A phenylalanine on one of the target's helices marks this binding site, with arginines, a lysine and small polar residues nearby. The target is a DUF4160 domain-containing protein from Bifidobacterium, possibly just one domain of it, and the binder is an 88-residue helical minibinder.

Target sequence: MPEIFSFAGYSIYFTALDRDHGVHVHVAQGSRHDLARFVLNADGTVSLAHNKGGLSAKSIRRLQFFLTSNYGDVLAVWRMFFGDDYHFER

Starting binder: MSERKKEVEEILKEIEEAVREYIRLQKEGKSEEADKRMLELSAKLYKIGALSSGIAKMLVELYILAEEEGEEEKVEKVLERLKKYAEQ

The predicted pose of the binder on its target:
């Protein structure tokens, strides 16, 4: 799946397997994939779902703020790939 | 002055105030509160349709610089760029 954003050396992406789930994104760095996962909430906020890749607290805060500030663009790309019948887990 | 231009100027003031408050709270050891307020601002701006791609980019820049100690001069430069962007 294509990268939707590049930020601070991280790639932000989603996959075809994400289609029927609530709007969310995965974080990768180089060949390391699914390092962290963020969920977009219906109220415009972004929550960390996991940090299995062990990203620093500083990196997680920066990613969260980046995603929150680009919330509309992330949602627009999700809709482009999966359609307008998306939903939010929260 | 148009209604949109006045609205943009108010948004710029909110951003500036939030960034300065972030720096103040951080110096007081209230980093969790500082982060919470910045996230609330970002979500608010999205909800009112004020968060264009250009504004979002500069807001992220401001957040990163405000988090870093001693970057006040760079913060002021980004705030100046934001004002010029809004004048378009």
């Amino acid at each position: 799946m294509p990268e939707i954003f590049s930020f601070a050396g991280y790639s932000i992406y989603f996959t075809a397997l994400d289609r029927d789930h609530g709007v969310h994104v995965h974080v990768a760095q180089g060949s390391r994939h699914d390092l962290a996962r963020f969920v977009l909430n219906a109220d415009g906020t972004v929550s960390l779902a996991h940090n299995k890749g062990g990203l620093s607290a500083k990196s997680i805060r920066r990613l969260q703020f980046f995603l929150t500030s680009n919330y509309g663009d992330v949602l627009a790309v999700w809709r482009m790939f999966f359609g307008d019948d998306y939903h939010f887990e929260r | 002055m148009s209604e949109r231009k006045k609205e943009v100027e108010e948004i710029l003031k909110e951003i500036e105030e939030a960034v300065r408050e972030y720096i103040r709270l951080q110096k007081e050891g209230k980093s969790e509160e500082a982060d919470k307020r910045m996230l609330e601002l970002s979500a608010k701006l999205y909800k009112i349709g004020a968060l264009s791609s250009g504004i979002a980019k500069m807001l992220v820049e401001l957040y990163i610089l405000a988090e870093e100690e001693g970057e006040e001069e760079k913060v002021e430069k980004v705030l100046e760029r934001l004002k010029k962007y809004a004048e378009q």

All structures and binding changes here are computed by a model, and none is measured. Every mutation is in the binder, and each mutant is compared with the incumbent, the best design up to that point.

## Mutant 1

Problem: What does S53L, in helix 3, do to the starting design?

Solution: It is predicted to impair binding. Ser53 hydrogen-bonds to the target's Asp73, which leucine only grazes, and binder Ala56 loses its packing on target Ser69. A hydrocarbon side chain probably makes a poor partner for the carboxylate. The starting design stays.

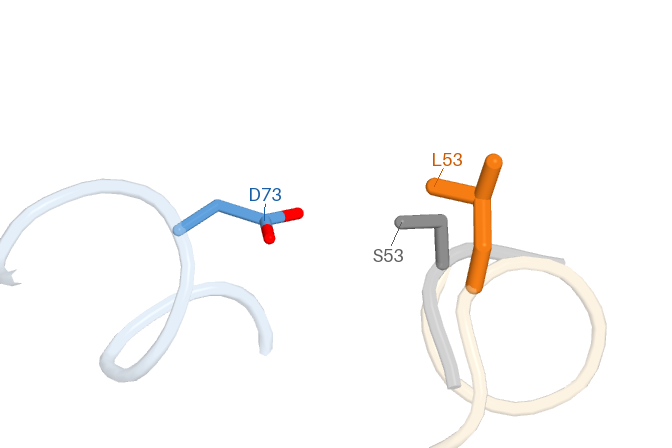
S53L beside target Asp73, with the old side chain gray, the new one orange and target residues blue. Each close-up shows one of several predicted models, with close polar atoms joined by dashes; a bond that most other predictions lack is treated as absent in the text.

## Mutant 2

Problem: How does A56K, also in helix 3, fare?

Solution: The complex is predicted to be destabilized, so the mutation is dropped. Lysine keeps alanine's contact with target Ser69, reaches Asn70 and forms a salt bridge with Asp73. Binder Asp35 also gains packing on target Arg61. However, binder Ser53 loses its hydrogen bond to Asp73, and the new salt bridge may be a poor substitute.

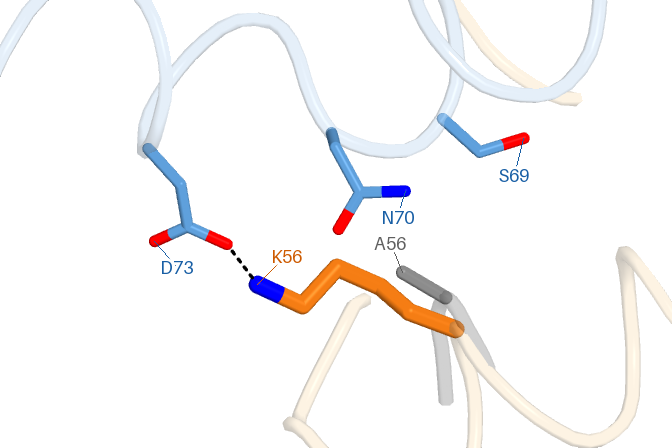
A56K with target Ser69, Asn70 and Asp73.

## Mutant 3

Problem: What follows from shortening a helix 3 side chain with V60A?

Solution: Predicted binding diminishes sharply, and the incumbent stands. Val60 nestles against the target's Phe7, Phe65 and Phe66. Alanine plausibly leaves a gap among these rings, but the model cannot place this mutant reliably, so its contacts are unknown.

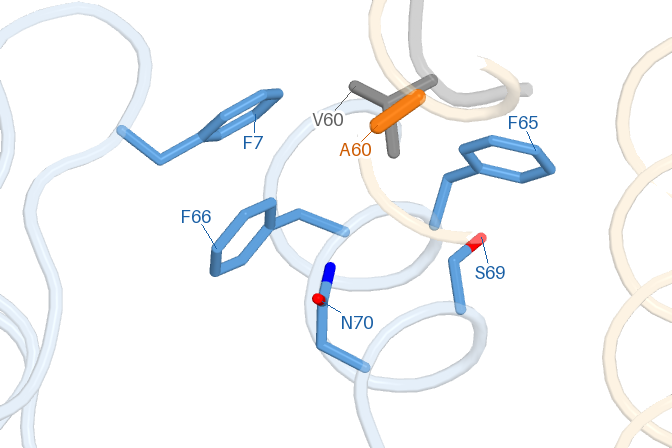
V60A with target Phe7, Phe65, Phe66, Ser69 and Asn70.

## Mutant 4

Problem: What is the joint effect of S53G and I64L in helix 3?

Solution: The pair is predicted to be damaging and is discarded. Leucine lies against target Phe7 and Arg62 as isoleucine does. Glycine gives up the hydrogen bond to target Asp73, and binder Ala56 again leaves target Ser69. The resemblance to S53L casts suspicion on S53G, though neither mutation is isolated.

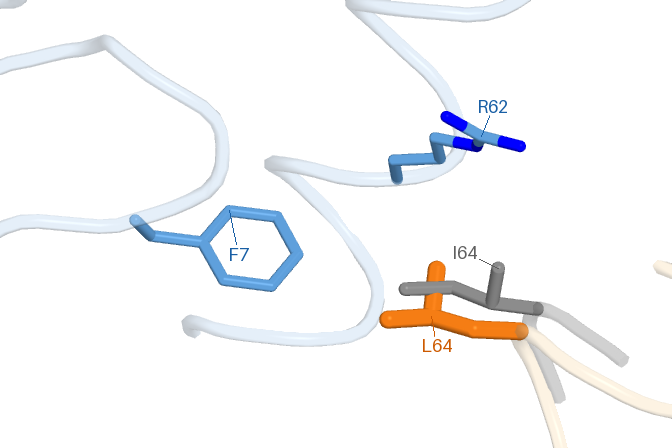
I64L with target Phe7 and Arg62.

## Mutant 5

Problem: How does the complex respond to M38S in helix 2?

Solution: It is predicted to be strongly destabilized, and Met38 stays. Both residues touch target Phe65, but small, polar serine presumably covers much less of the ring. Binder Tyr63 also loses its packing on target Arg62, while binder Asp35 gains some on Arg61.

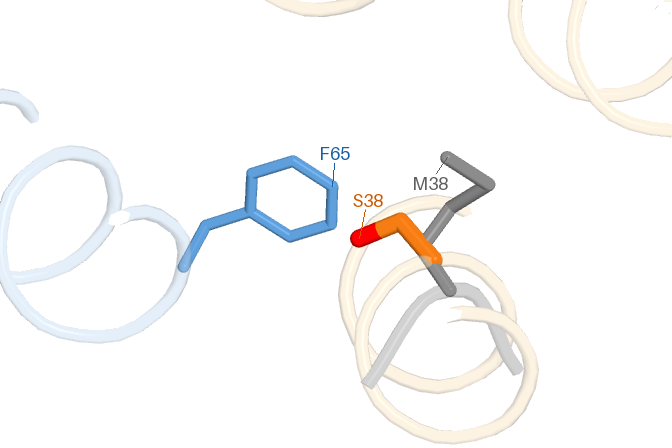
M38S beside target Phe65.

## Mutant 6

Problem: What does L51F do in the loop between helices 2 and 3?

Solution: It is predicted to impair binding severely and is not kept. Phenylalanine rests on target Ser69 as leucine does, but binder Ser53 loses its hydrogen bond to target Asp73. The rigid ring may shift the loop, although the contacts do not fully explain so large a drop.

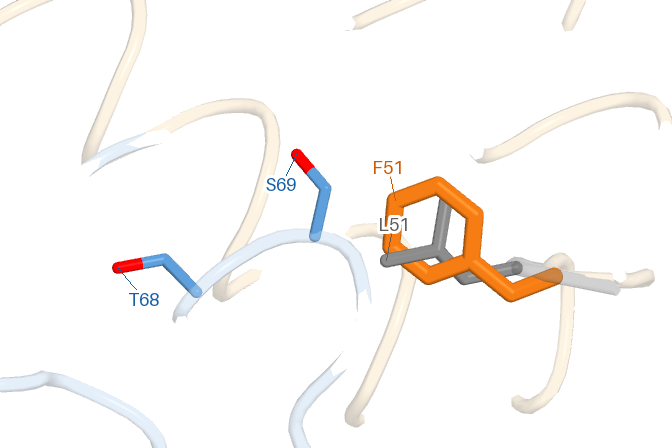
L51F with target Thr68 and Ser69.

## Mutant 7

Problem: What happens when V60N puts an amide in helix 3?

Solution: The mutation is predicted to be highly damaging, so valine stays. Asparagine still meets target Phe65 and Phe66 and hydrogen-bonds to Ser69, but no longer reaches Phe7. Binder Ser42 loses its hydrogen bond to the Ser69 side chain, and binder Ala56 its packing there. Together with V60A, this suggests that the aromatic patch needs both bulk and nonpolar character.

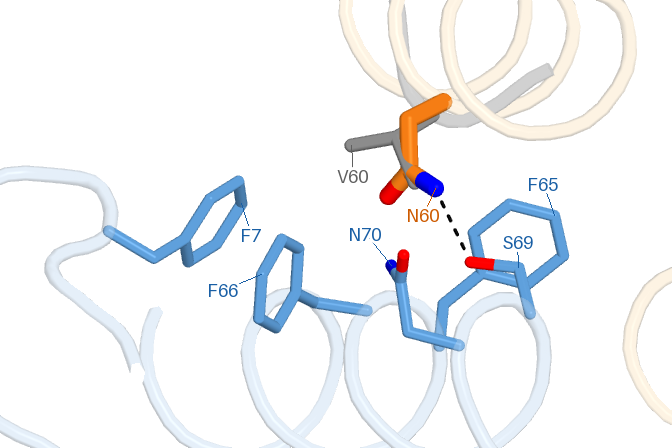
V60N with target Phe7, Phe65, Phe66, Ser69 and Asn70.

## Mutant 8

Problem: How do K47H in helix 2 and M58Y in helix 3 fare together?

Solution: They are predicted to improve binding, and this mutant becomes the incumbent. Like lysine, histidine lies against target Asp43 and hydrogen-bonds to its backbone. Binder position 58 has no lasting target contact with either side chain. The contacts do not explain the gain, and neither mutation can take sole credit.

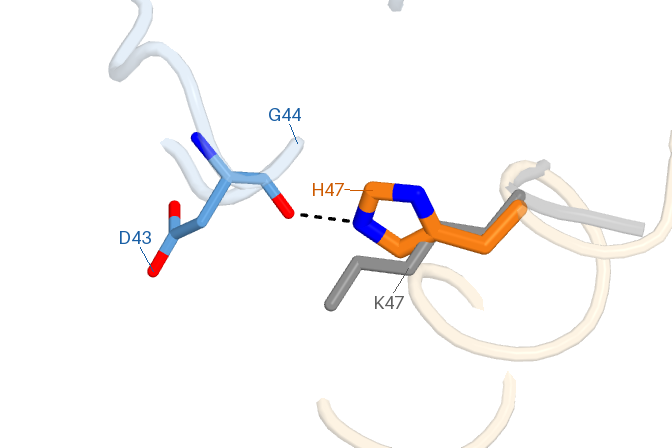
K47H with target Asp43 and Gly44.

## Mutant 9

Problem: What comes of S42A in helix 2 with E87R in helix 4?

Solution: The pair is predicted to stabilize the complex, and both are carried forward. Ser42 touches target Phe65 and hydrogen-bonds to the side chain and backbone of Ser69, whereas alanine sits against Thr68. Binder position 87 stays clear of the target. Those hydrogen bonds appear dispensable, though the gain could come from either mutation.

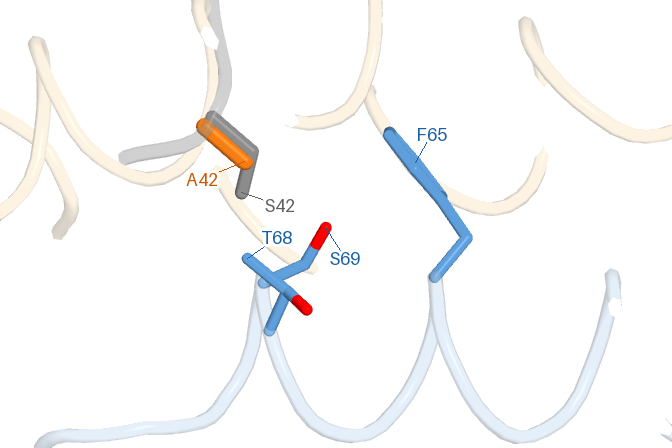
S42A with target Phe65, Thr68 and Ser69.

## Mutant 10

Problem: What does A42I do at the same helix 2 position?

Solution: Predicted binding is greatly impaired, and alanine stays. Isoleucine extends the contact from target Thr68 to Phe65 and Ser69. Since serine and alanine both fit here, the larger, branched side chain probably crowds a tight spot.

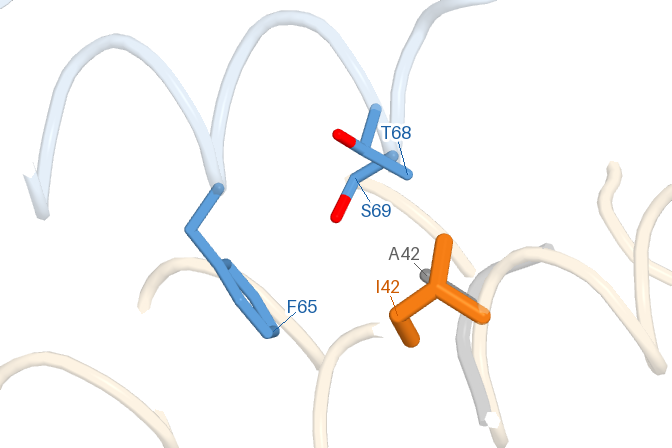
A42I with target Phe65, Thr68 and Ser69.

## Mutant 11

Problem: How does A43V, one residue along, compare?

Solution: It is predicted to boost binding and joins the incumbent. Alanine only skims target Gly44, Thr45 and Thr68, while valine settles onto Gly44 and Thr45. Binder His47 loses its packing on target Asp43 but keeps the backbone hydrogen bond. Valine likely fills spare room against the target's strand.

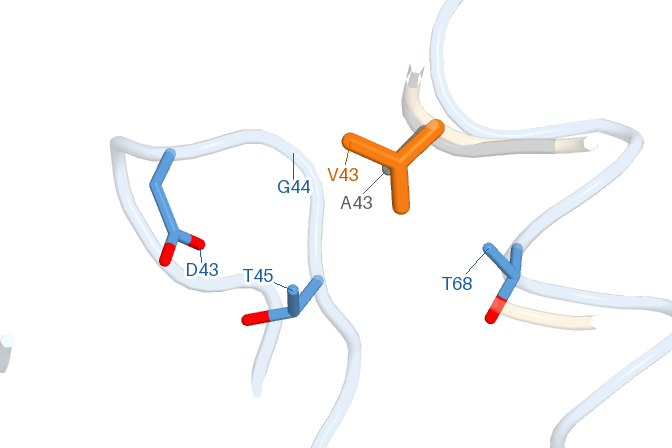
A43V with target Asp43, Gly44, Thr45 and Thr68.

## Mutant 12

Problem: What is the effect of E32I in helix 2?

Solution: It is predicted to be tolerated, with no advantage, and the incumbent remains. Neither side chain makes a persistent contact with the target, which probably explains why losing the charge matters little.

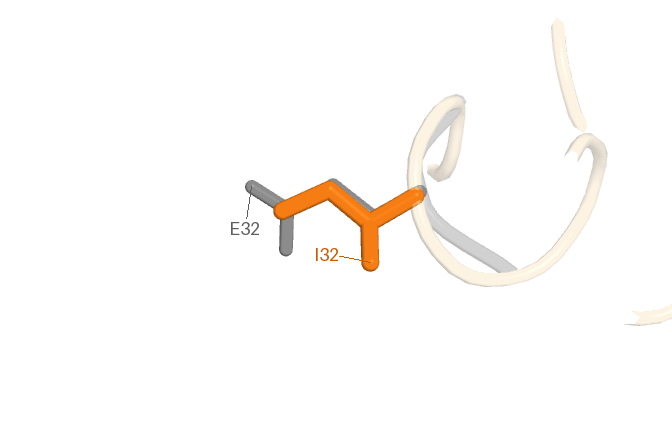
E32I, with no target residue near enough to draw.

## Mutant 13

Problem: What do D35L in helix 2 and I64L in helix 3 do together?

Solution: Predicted binding is about unchanged, and neither is adopted. Leu35 replaces a salt bridge to target Arg61 with packing, and Leu64 preserves the contacts with target Phe7 and Arg62. Binder Glu67 loses its own bridge to Arg61, and binder Tyr46 slips off target Gly72. Charge pairing with Arg61 therefore seems optional.

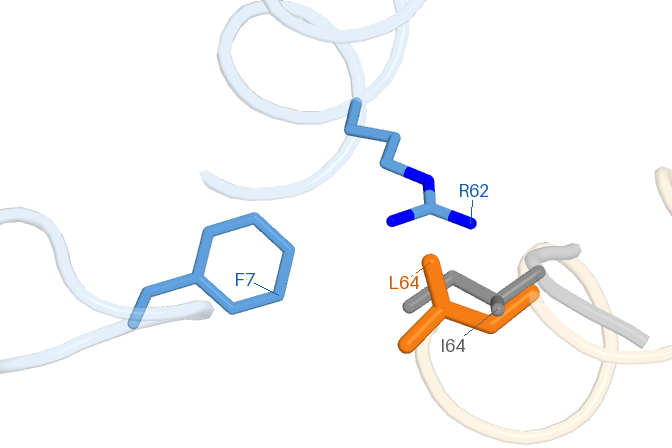
I64L with target Phe7 and Arg62.

## Mutant 14

Problem: How do Y46L in helix 2 and Y63D in helix 3 affect the complex?

Solution: They are predicted to destabilize it greatly and are rejected. Tyr46 lies against target Tyr71 and Gly72, whereas leucine meets Thr45. Asp63 keeps tyrosine's contacts with target Arg62 and Phe65, and adds salt bridges to Arg61 and Arg62 and a backbone hydrogen bond to Arg62. Elsewhere, binder Val43 leaves target Gly44, and binder Glu68 loses its bridge to target Lys58. Lost aromatic surface may outweigh the new charge pairs, but the blame cannot be divided between the mutations.

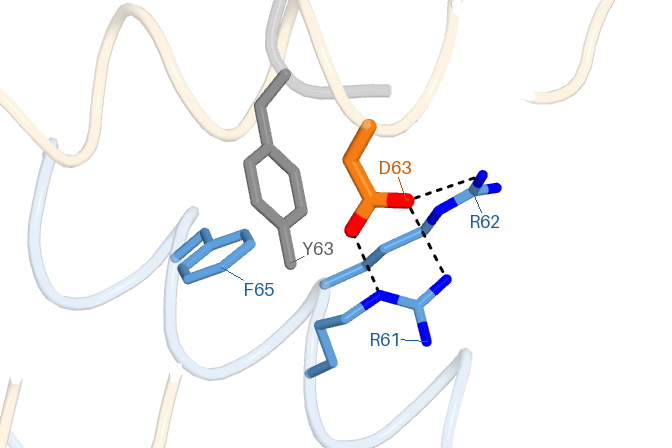
Y63D with target Arg61, Arg62 and Phe65.

## Mutant 15

Problem: What results from Q26V in helix 1 with A56S in helix 3?

Solution: The pair is predicted to be neutral, leaving the incumbent in place. Binder position 26 does not engage the target. Serine keeps alanine's packing on target Ser69 and adds a hydrogen bond to Asn70, which may merely replace one with water.

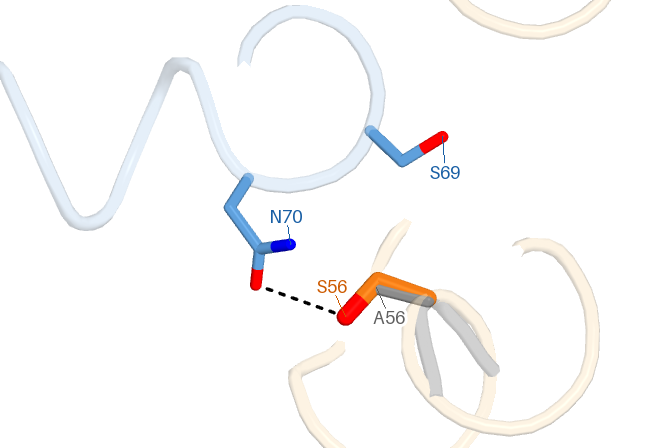
A56S with target Ser69 and Asn70.

## Mutant 16

Problem: What happens when A56E brings a negative charge to helix 3?

Solution: It is predicted to be tolerated without gain, so alanine stays. Glutamate still touches target Ser69 but lies near the like-charged Asp73. Binder Ser52 takes over the hydrogen bond to Asp73 from Ser53, and binder Ala42 gains contact with target Phe65. That handover, absent with A56K, may offset the repulsion.

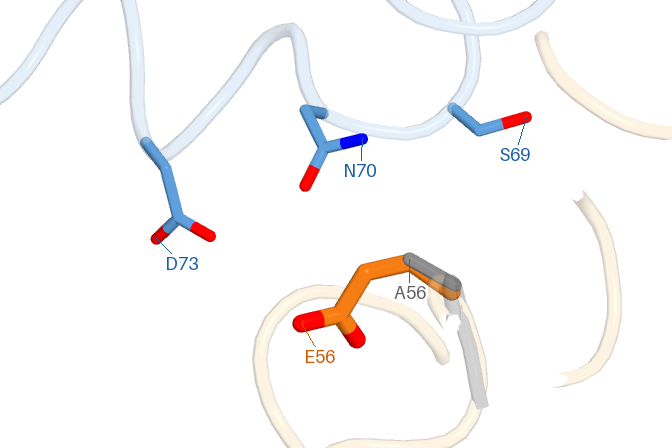
A56E with target Ser69, Asn70 and Asp73.

## Mutant 17

Problem: How do D35E and L39I fare together in helix 2?

Solution: Predicted binding hardly moves, and neither is retained. Glu35 leans on target Arg61 without aspartate's salt bridge. Ile39 keeps leucine's contacts with target Gln64 and Phe65 but loses Thr68, while binder Ala42 picks up Phe65. These modest exchanges appear to balance.

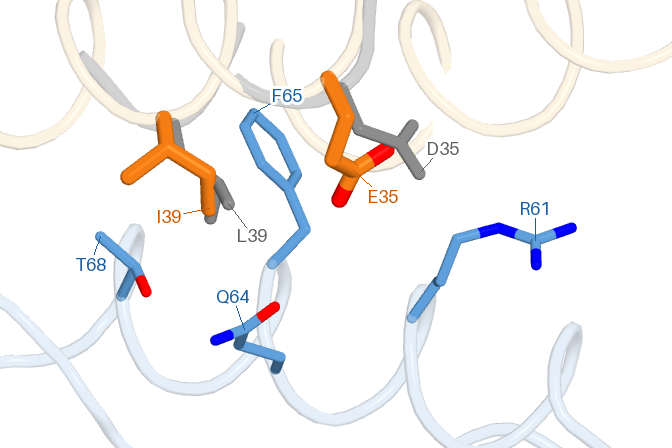
L39I and D35E with target Arg61, Gln64, Phe65 and Thr68.

## Mutant 18

Problem: What does E68D do in the loop after helix 3?

Solution: It is predicted to leave stability much the same, and the incumbent holds. Aspartate forms the same salt bridges as glutamate, with target Lys58 and Arg62. Those long, flexible side chains can probably adjust to a shorter partner.

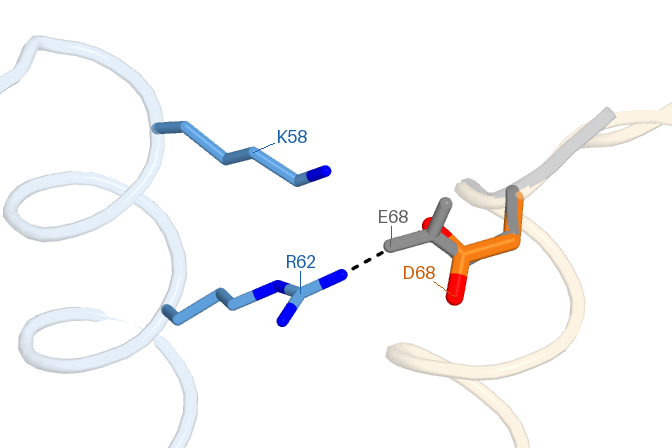
E68D with target Lys58 and Arg62.

## What the target wants

The best design is mutant 11, carrying S42A, A43V, K47H, M58Y and E87R. Its interface is modelled with confidence, and it is predicted to bind far better than the start.

Final binder: MSERKKEVEEILKEIEEAVREYIRLQKEGKSEEADKRMLELAVKLYHIGALSSGIAKYLVELYILAEEEGEEEKVEKVLERLKKYARQ

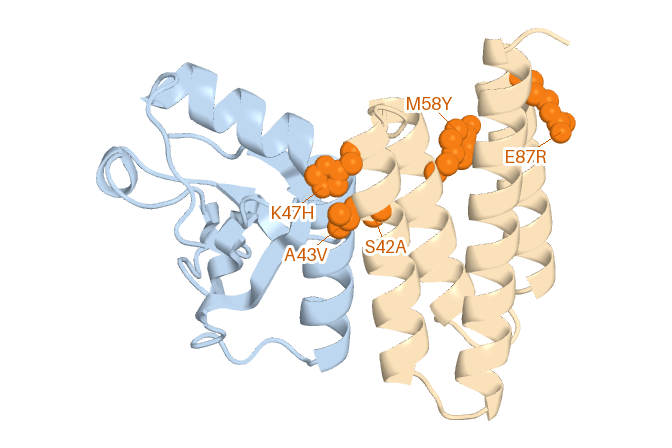
The final complex, with the target pale blue, the binder pale orange and side chains that differ from the start as orange spheres.

The predictions favor nonpolar cover for the target's Phe65 and its neighbors Phe7 and Phe66. Binder Val60 and Met38 carry this core, and making either smaller or polar is costly. Binder Leu39, Leu59, Tyr63 and Ile64 complete it. Tyr46 and Tyr63 are best kept, although they are only tested together.

Around the core, the predictions favor a small residue at binder position 42, valine at 43 against the target's strand, leucine at 51 and serine at 53 to hydrogen-bond with target Asp73. His47, which bonds to the backbone of target Asp43, is favored in combination with Tyr58. Binder Glu67 and Glu68 complement the target's Lys58, Arg61 and Arg62, with aspartate equally acceptable at 68 and some freedom at 35.

The predictions argue against isoleucine at binder position 42, phenylalanine at 51 and lysine at 56, and against adding polar contacts at the expense of the nonpolar core.